Engineer: How does a nanobody grip a site that mixes aromatic rings with polar side chains and glycine-containing loops? It has to cover the rings while satisfying the polar groups beside them. The target is a ricin B lectin domain-containing protein from Leucoagaricus sp. SymC.cos.

Target sequence: MSTVAGVRAIANNAFNNSVVDLHGGIPTANVIGFNFWGGNNQKWNLVQQTEPNTYHIQSVMTKTYISVNDSNKLVASTTPKAWKIAEYDNGYRISSGDKFWTLDDGKPFTQASPSYLPILTVES

Starting nanobody: EVQLVESGGGLVQAGESLRLSCAASGSTSNIDLMGWYRQPPGKQREGVAAIFYNGITDYAESVKGRFAISKANAKNTVYLQMNSLRPEDTAVYYCKVIQRRKDYWGQGTQVTVSS

Predicted starting complex, target first:
Amino acid sequence: MSTVAGVRAIANNAFNNSVVDLHGGIPTANVIGFNFWGGNNQKWNLVQQTEPNTYHIQSVMTKTYISVNDSNKLVASTTPKAWKIAEYDNGYRISSGDKFWTLDDGKPFTQASPSYLPILTVES
Amino acid sequence: EVQLVESGGGLVQAGESLRLSCAASGSTSNIDLMGWYRQPPGKQREGVAAIFYNGITDYAESVKGRFAISKANAKNTVYLQMNSLRPEDTAVYYCKVIQRRKDYWGQGTQVTVSS
Repeated sequence: MSTVAGVRAIANNAFNNSVVDLHGGIPTANVIGFNFWGGNNQKWNLVQQTEPNTYHIQSVMTKTYISVNDSNKLVASTTPKAWKIAEYDNGYRISSGDKFWTLDDGKPFTQASPSYLPILTVES
Repeated sequence: EVQLVESGGGLVQAGESLRLSCAASGSTSNIDLMGWYRQPPGKQREGVAAIFYNGITDYAESVKGRFAISKANAKNTVYLQMNSLRPEDTAVYYCKVIQRRKDYWGQGTQVTVSS
């Protein structure tokens, strides 16, 4: 079911009040887990692609896209990247190839990275 | 710990302006975001405007073009200039700081806009 398209907040199912955040609102910065405050750097437009369950994930604030760097960390880029978003348990998982989004640990400014964790999408 | 003191609230007529101030004191290093929330009567608290450590700002759609947030870095003070006020802007306005993944809130200042 491809119903997640549109403007969303993307929350980590394991951590209260932690959402996917464009660090400091900088167009090409790291994509991190951060305290929810509800601003545009925490709102993402999920733009469905022709392949099922596949999206570009675009910042509402900067119009840049979530991508991955050479260190396998989530960053924002002017070049779109396709992400698969699939239902998993009571939420969603976001993936590219065989890697899934996760948070590195729990520290402030913890970078999100593709690894293994379910993610719950929450509309703001 | 960070301590926040808001000021500048009051009663004004629609179309008028107010300027809110929020001074941060105490241990103020590593502040990631300073901003304003408001709680209208009988409604949930909502974000209004924020300024990041790098000076980038963000606004709720309902206040864009009317409100402006700014920061005096040397004073660790954030300001909210509120122009063209409307009755629906009536709320308690709270200053918020996010520092090292912790939320700090002021006690709030009342803004009342009469028609």

Analyst: Every structure and outcome here comes from computer prediction, with nothing measured at the bench. Numbering is sequential along each chain, without an antibody scheme. Initially, binder Leu33, Tyr37, Ala50, Phe52 and Asp58 surround target Trp37, while CDR3 meets target Phe34 and Asn35.

Engineer: Binder Lys96, in CDR3, grazes target Phe36 and Trp37. What does Lys96→Arg do?

Analyst: It ranks about level with the start, which remains the baseline. Arginine hydrogen-bonds to the target Phe36 backbone and rests on Trp37, and binder Arg101 bonds to the target Gly33 backbone, yet these contacts bring no clear advantage.

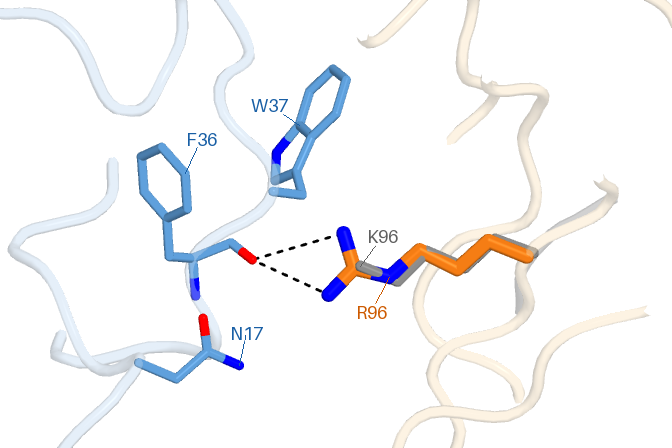
Lys96→Arg near target Phe36 and Trp37, with the old side chain gray, the new one orange and target residues blue. Dashes in these pictures mark polar contacts in a single prediction; the text follows the consensus of the predictions, so the two can differ.

Engineer: In CDR2, Ile56 lies against target Ile26. What about Ile56→Val?

Analyst: Predicted binding is essentially unchanged, so isoleucine stays. Valine only brushes target Gly24, Gly25 and Met61, but its similar beta-branched shape may make it an adequate substitute.

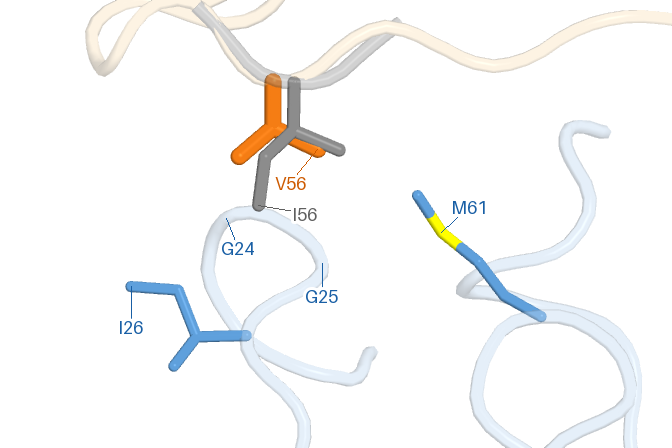
Ile56→Val with target Gly24, Gly25, Ile26 and Met61.

Engineer: Tyr53, also in CDR2, lightly contacts target His23, Gly24 and Ile26. How does Tyr53→Ile fare?

Analyst: It ranks lower and is dropped. Its placement on the target is uncertain, so I can only suggest that a flat ring suits this loop better than a branched chain.

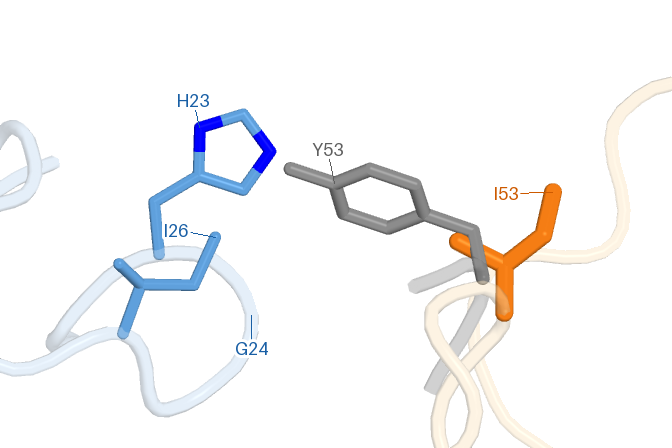
Tyr53→Ile beside target His23, Gly24 and Ile26.

Engineer: Ala50 in CDR2 sits against target Trp37. And Ala50→Leu?

Analyst: That variant is predicted to bind far more weakly, so we keep alanine. No reliable arrangement emerges; leucine may be too bulky for a space that fits a methyl group.

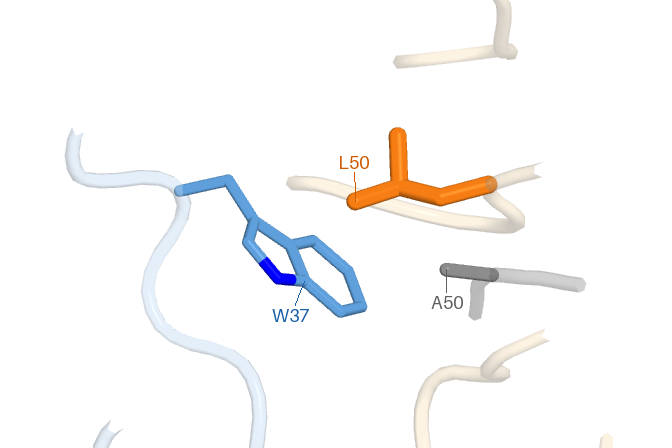
Ala50→Leu next to target Trp37.

Engineer: In CDR1, Asp32 leans on target Phe34. What happens with Asp32→Arg?

Analyst: The mutation is predicted to impair binding and is left out. Its new contacts cannot be assigned with confidence. It reverses the charge and adds length, and either could be responsible.

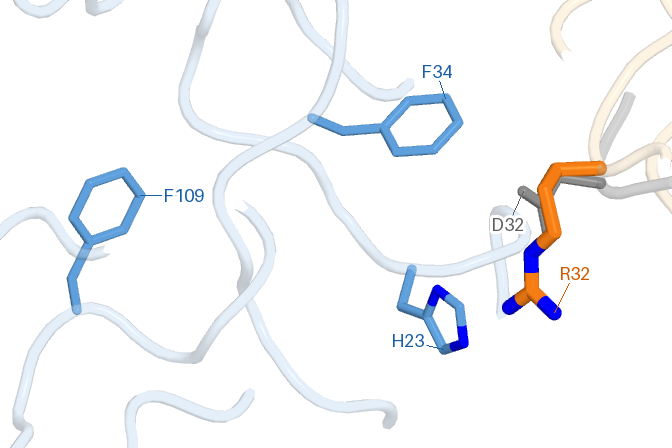
Asp32→Arg with target His23, Phe34 and Phe109.

Engineer: Its CDR1 neighbor Leu33 contacts target Trp37. What about Leu33→Arg?

Analyst: This variant is predicted to bind far more tightly and becomes the baseline. Arg33 forms a salt bridge with target Asp21 and lies against both Phe34 and Trp37. The likely benefit is that one side chain pairs with a carboxylate while presenting a flat, cationic group to aromatic rings. The surroundings shift too: binder Lys96 and Ile98 take over from Phe52 and Asp58 against target Trp37, and binder Tyr53 settles on target Gly24.

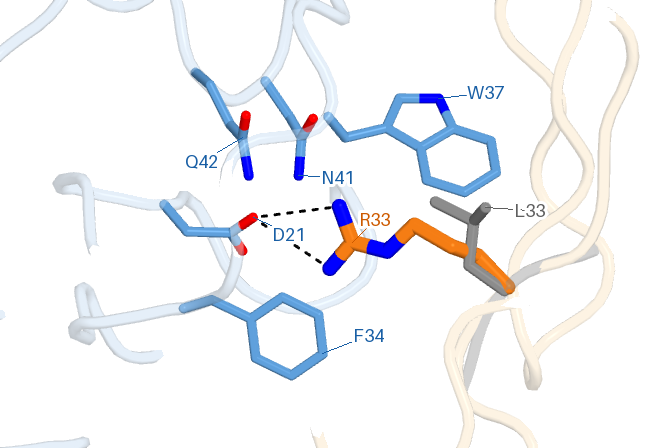
Leu33→Arg among target Asp21, Phe34 and Trp37.

Engineer: On this baseline, binder Ile56 still meets target Ile26. How does Ile56→Phe compare?

Analyst: It ranks lower, and isoleucine remains. The ring rests on target Gly25 instead, probably a poor exchange for contact with a hydrophobic side chain.

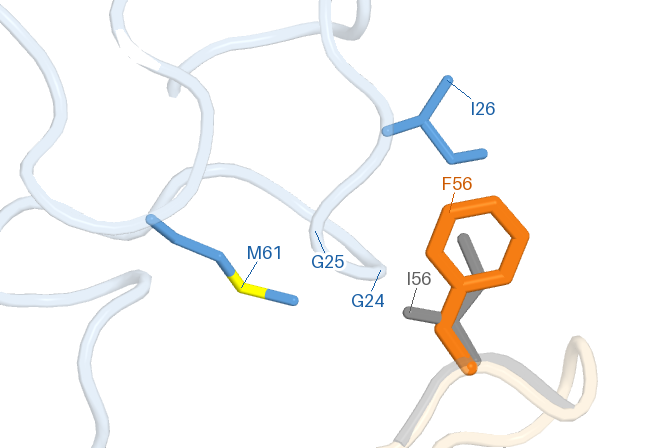
Ile56→Phe near target Gly24, Gly25, Ile26 and Met61.

Engineer: And Ile56→Leu, placing an isomer at that contact with target Ile26?

Analyst: Predicted binding is much worse, so the baseline holds. Leucine merely skims target Gly24, Gly25 and Ile26. Since valine is tolerated on the starting design, branching close to the backbone may matter more than hydrophobic volume.

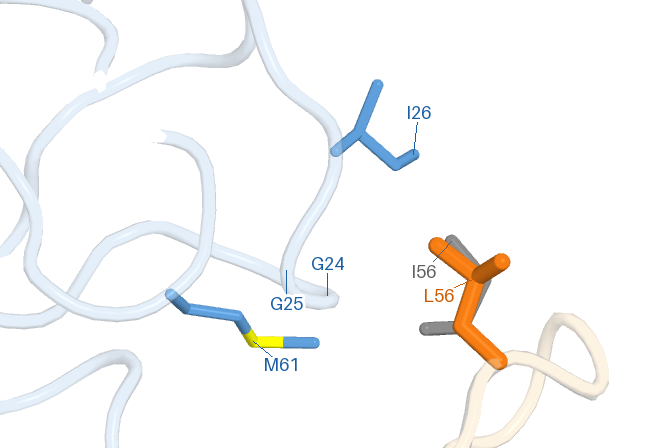
Ile56→Leu beside target Gly24, Gly25 and Ile26.

Engineer: What if Ile56→Ser replaces the same contact with target Ile26?

Analyst: That is predicted to destabilize the complex greatly and is not kept. Serine retains only a faint contact with target Gly24. Binder Asn54 now meets target Ile26, while binder Ile98 leaves target Asn35. Serine lacks both beta-branching and a substantial nonpolar surface, which plausibly explains the cost.

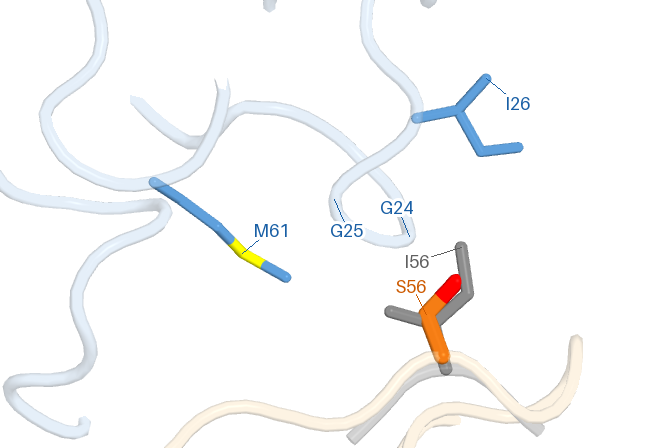
Ile56→Ser with target Gly24, Gly25 and Ile26.

Engineer: With Arg33 in the binder, Lys96 now presses on target Trp37. What does Lys96→Arg do here?

Analyst: It is predicted to improve binding, making Leu33→Arg + Lys96→Arg the baseline. Arg96 stays on target Trp37 and adds a hydrogen bond to the Phe36 backbone. Binder Arg101 gains contact with target Gly106, while binder Asp103 loses its bond to target Asn35. The Phe36 bond also appears when this mutation is neutral on the starting design, so it cannot be the whole explanation. Perhaps Arg33 seats the binder so that the bond is worth more.

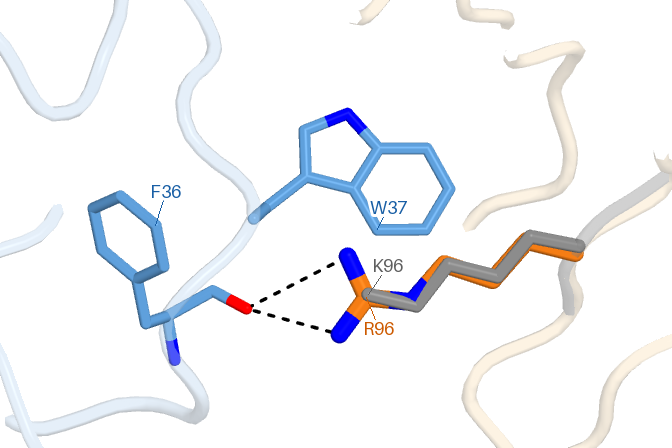
Lys96→Arg beside target Phe36 and Trp37.

Engineer: Ile98 in CDR3 spans target Phe34, Asn35 and Trp37. How about Ile98→Val?

Analyst: It ranks far lower, so Ile98 stays. Valine keeps both aromatic contacts but loses target Asn35, and binder Arg101 no longer rests on target Gly106. Binder Phe52 reaches target Met61 and binder Arg96 bonds to the target Trp37 backbone, without compensating. Isoleucine's extra carbon seems to help seat CDR3.

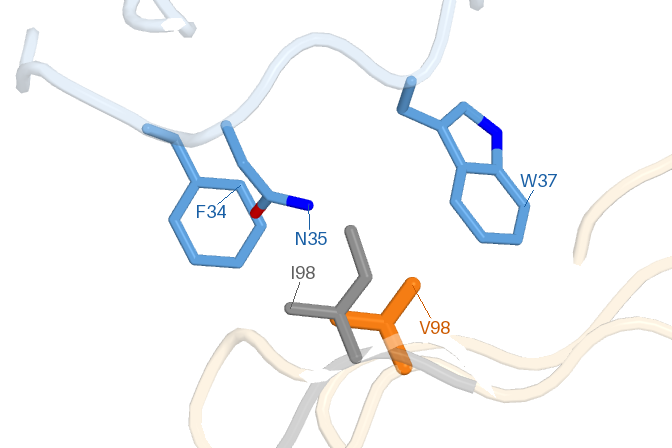
Ile98→Val among target Phe34, Asn35 and Trp37.

Engineer: Binder Asp32 now hydrogen-bonds to target His23 as well as touching Phe34. What follows from Asp32→Trp?

Analyst: Much weaker binding is predicted, and aspartate is retained. The variant has no dependable docked structure. Taken with the arginine result, this suggests that the position prefers a short hydrogen-bond acceptor to a large side chain.

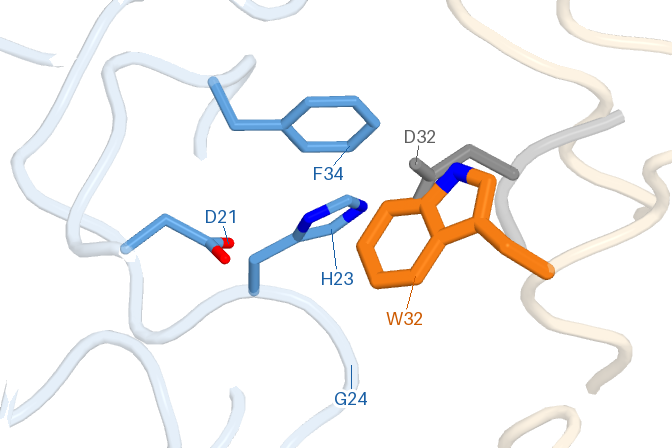
Asp32→Trp near target Asp21, His23, Gly24 and Phe34.

Engineer: Gly35 in CDR1 is just within reach of target Trp37. And Gly35→Thr?

Analyst: It is predicted to impair binding severely, so glycine stays. The bound geometry is unresolved. Threonine might crowd the target's indole ring or disturb the binder's local fold.

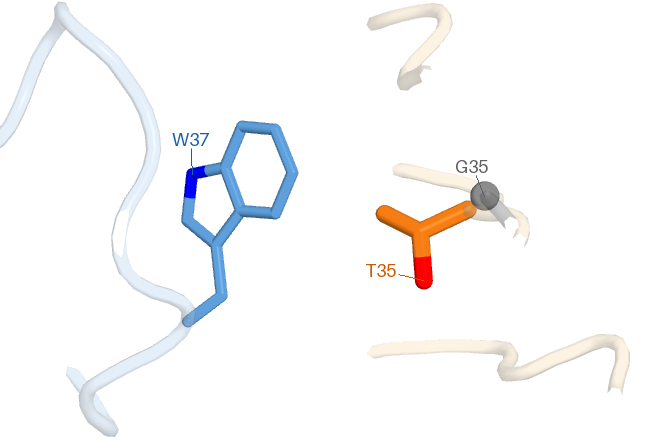
Gly35→Thr next to target Trp37.

Engineer: Phe52 in CDR2 covers target Gly24 and Asn41. What does Phe52→Thr give?

Analyst: A variant that ranks far below the baseline and is set aside. Its contacts are too uncertain to describe, but threonine probably cannot span the surface that the ring covers.

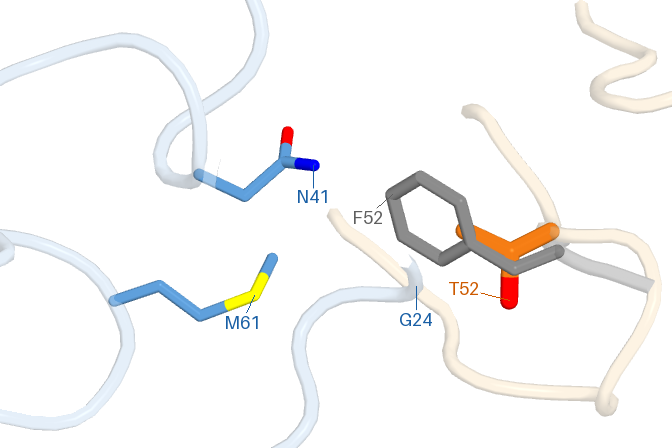
Phe52→Thr with target Gly24, Asn41 and Met61.

Engineer: Returning to binder Ala50, against target Trp37, how does Ala50→Pro do?

Analyst: It is predicted to bind worse, so alanine remains. Proline still contacts target Trp37, but binder Asp58 loses its hydrogen bond to the target Asn40 backbone. As with leucine, added bulk may be the trouble, and proline could also distort the binder's strand.

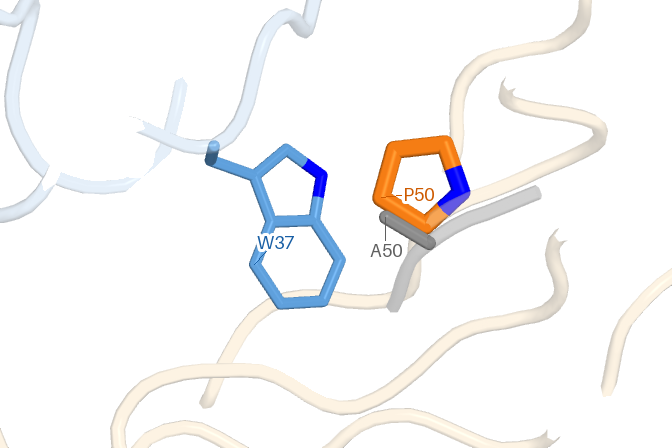
Ala50→Pro beside target Trp37.

Engineer: Asp103 in CDR3 now has only marginal contact with target Asn35. What about Asp103→Ser?

Analyst: The ranking hardly moves, and the baseline is unchanged. Serine is similarly peripheral to target Asn35, and binder Arg101 loses its packing against target Gly106. The carboxylate appears to contribute little here.

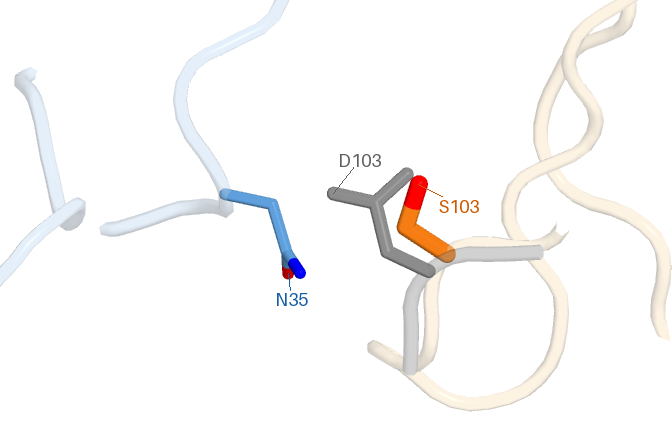
Asp103→Ser near target Asn35.

Engineer: Binder Arg33 pairs with target Asp21 and lies along Phe34 and Trp37. What happens with Arg33→Gly?

Analyst: The mutation is predicted to destabilize the complex sharply, so arginine is kept. No trustworthy binding mode appears. Removing the side chain presumably sacrifices the salt bridge and the aromatic contacts together, and may loosen CDR1.

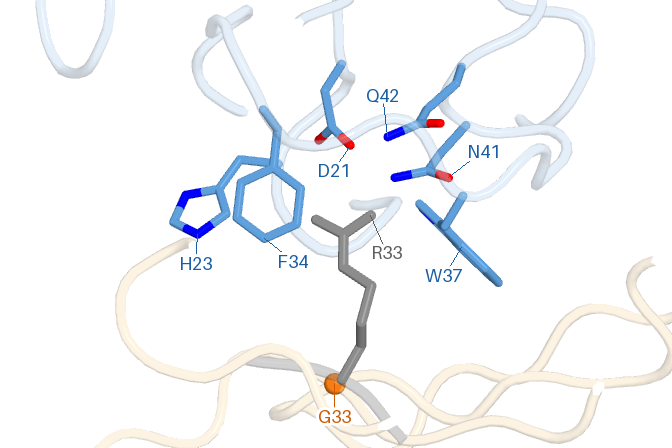
Arg33→Gly among target Asp21, Phe34 and Trp37.

Engineer: Asp58 in CDR2 nestles against target Asn40, hydrogen-bonding to its backbone and side chain. How does Asp58→Tyr fare?

Analyst: It is predicted to bind much worse and is discarded. The variant cannot be positioned reliably, but a large phenol is unlikely to reproduce the bonds of a compact carboxylate.

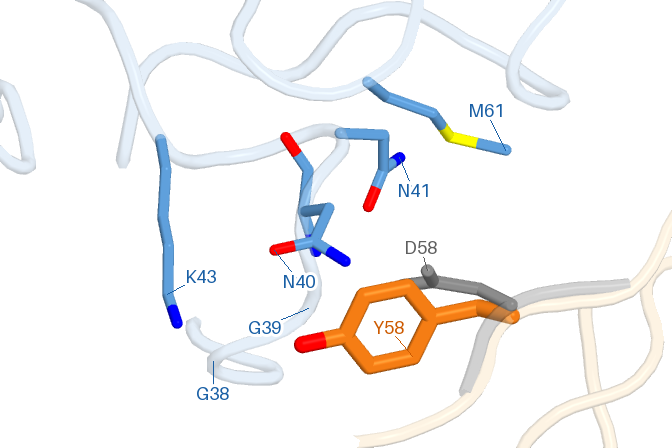
Asp58→Tyr laid onto the earlier design's pose, near target Gly39, Asn40 and Asn41.

Engineer: Which design comes out best overall?

Analyst: Leu33→Arg + Lys96→Arg, which ranks far higher than the start. Confidence in its predicted interface is moderate.

Final nanobody: EVQLVESGGGLVQAGESLRLSCAASGSTSNIDRMGWYRQPPGKQREGVAAIFYNGITDYAESVKGRFAISKANAKNTVYLQMNSLRPEDTAVYYCRVIQRRKDYWGQGTQVTVSS

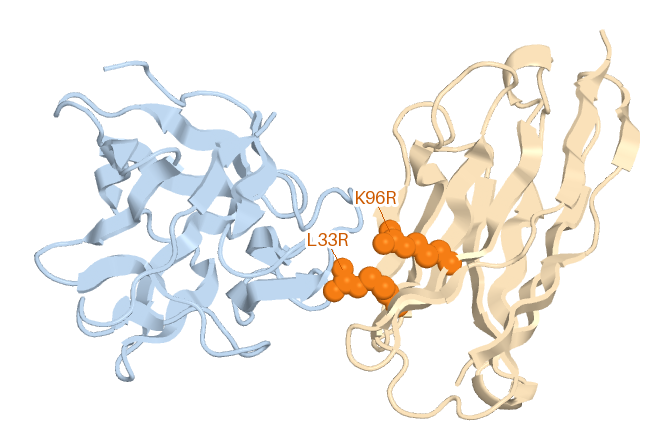
The whole final complex, with the target pale blue, the binder pale orange and the side chains of Leu33→Arg + Lys96→Arg as orange spheres.

Engineer: So what does this target want from a binder?

Analyst: The predictions favor covering target Phe34 and Trp37 with side chains that also satisfy nearby polar groups. Binder Arg33 gives the largest gain, contacting both rings and pairing with target Asp21. With it in place, binder Arg96 helps and bonds to the target Phe36 backbone. Binder Ile98 completes this patch, where even shortening to valine is costly. Beside target Trp37, the small binder residues Gly35 and Ala50 are preferred.

Around that center, the predictions favor aromatic rings at binder positions 52 and 53 over target Gly24, and a beta-branched hydrophobic residue at 56 near target Ile26. They also favor short aspartates at binder 32 and 58, facing target His23 and Asn40 respectively. Binder Tyr37 and Arg101 supply further modelled hydrogen bonds, though no variant tests them, and binder position 103 tolerates serine.

They argue against adding bulk at binder positions 32, 35, 50 or 58, trimming 33, 52 or 98, or giving up the ring at 53 or the beta-branch at 56.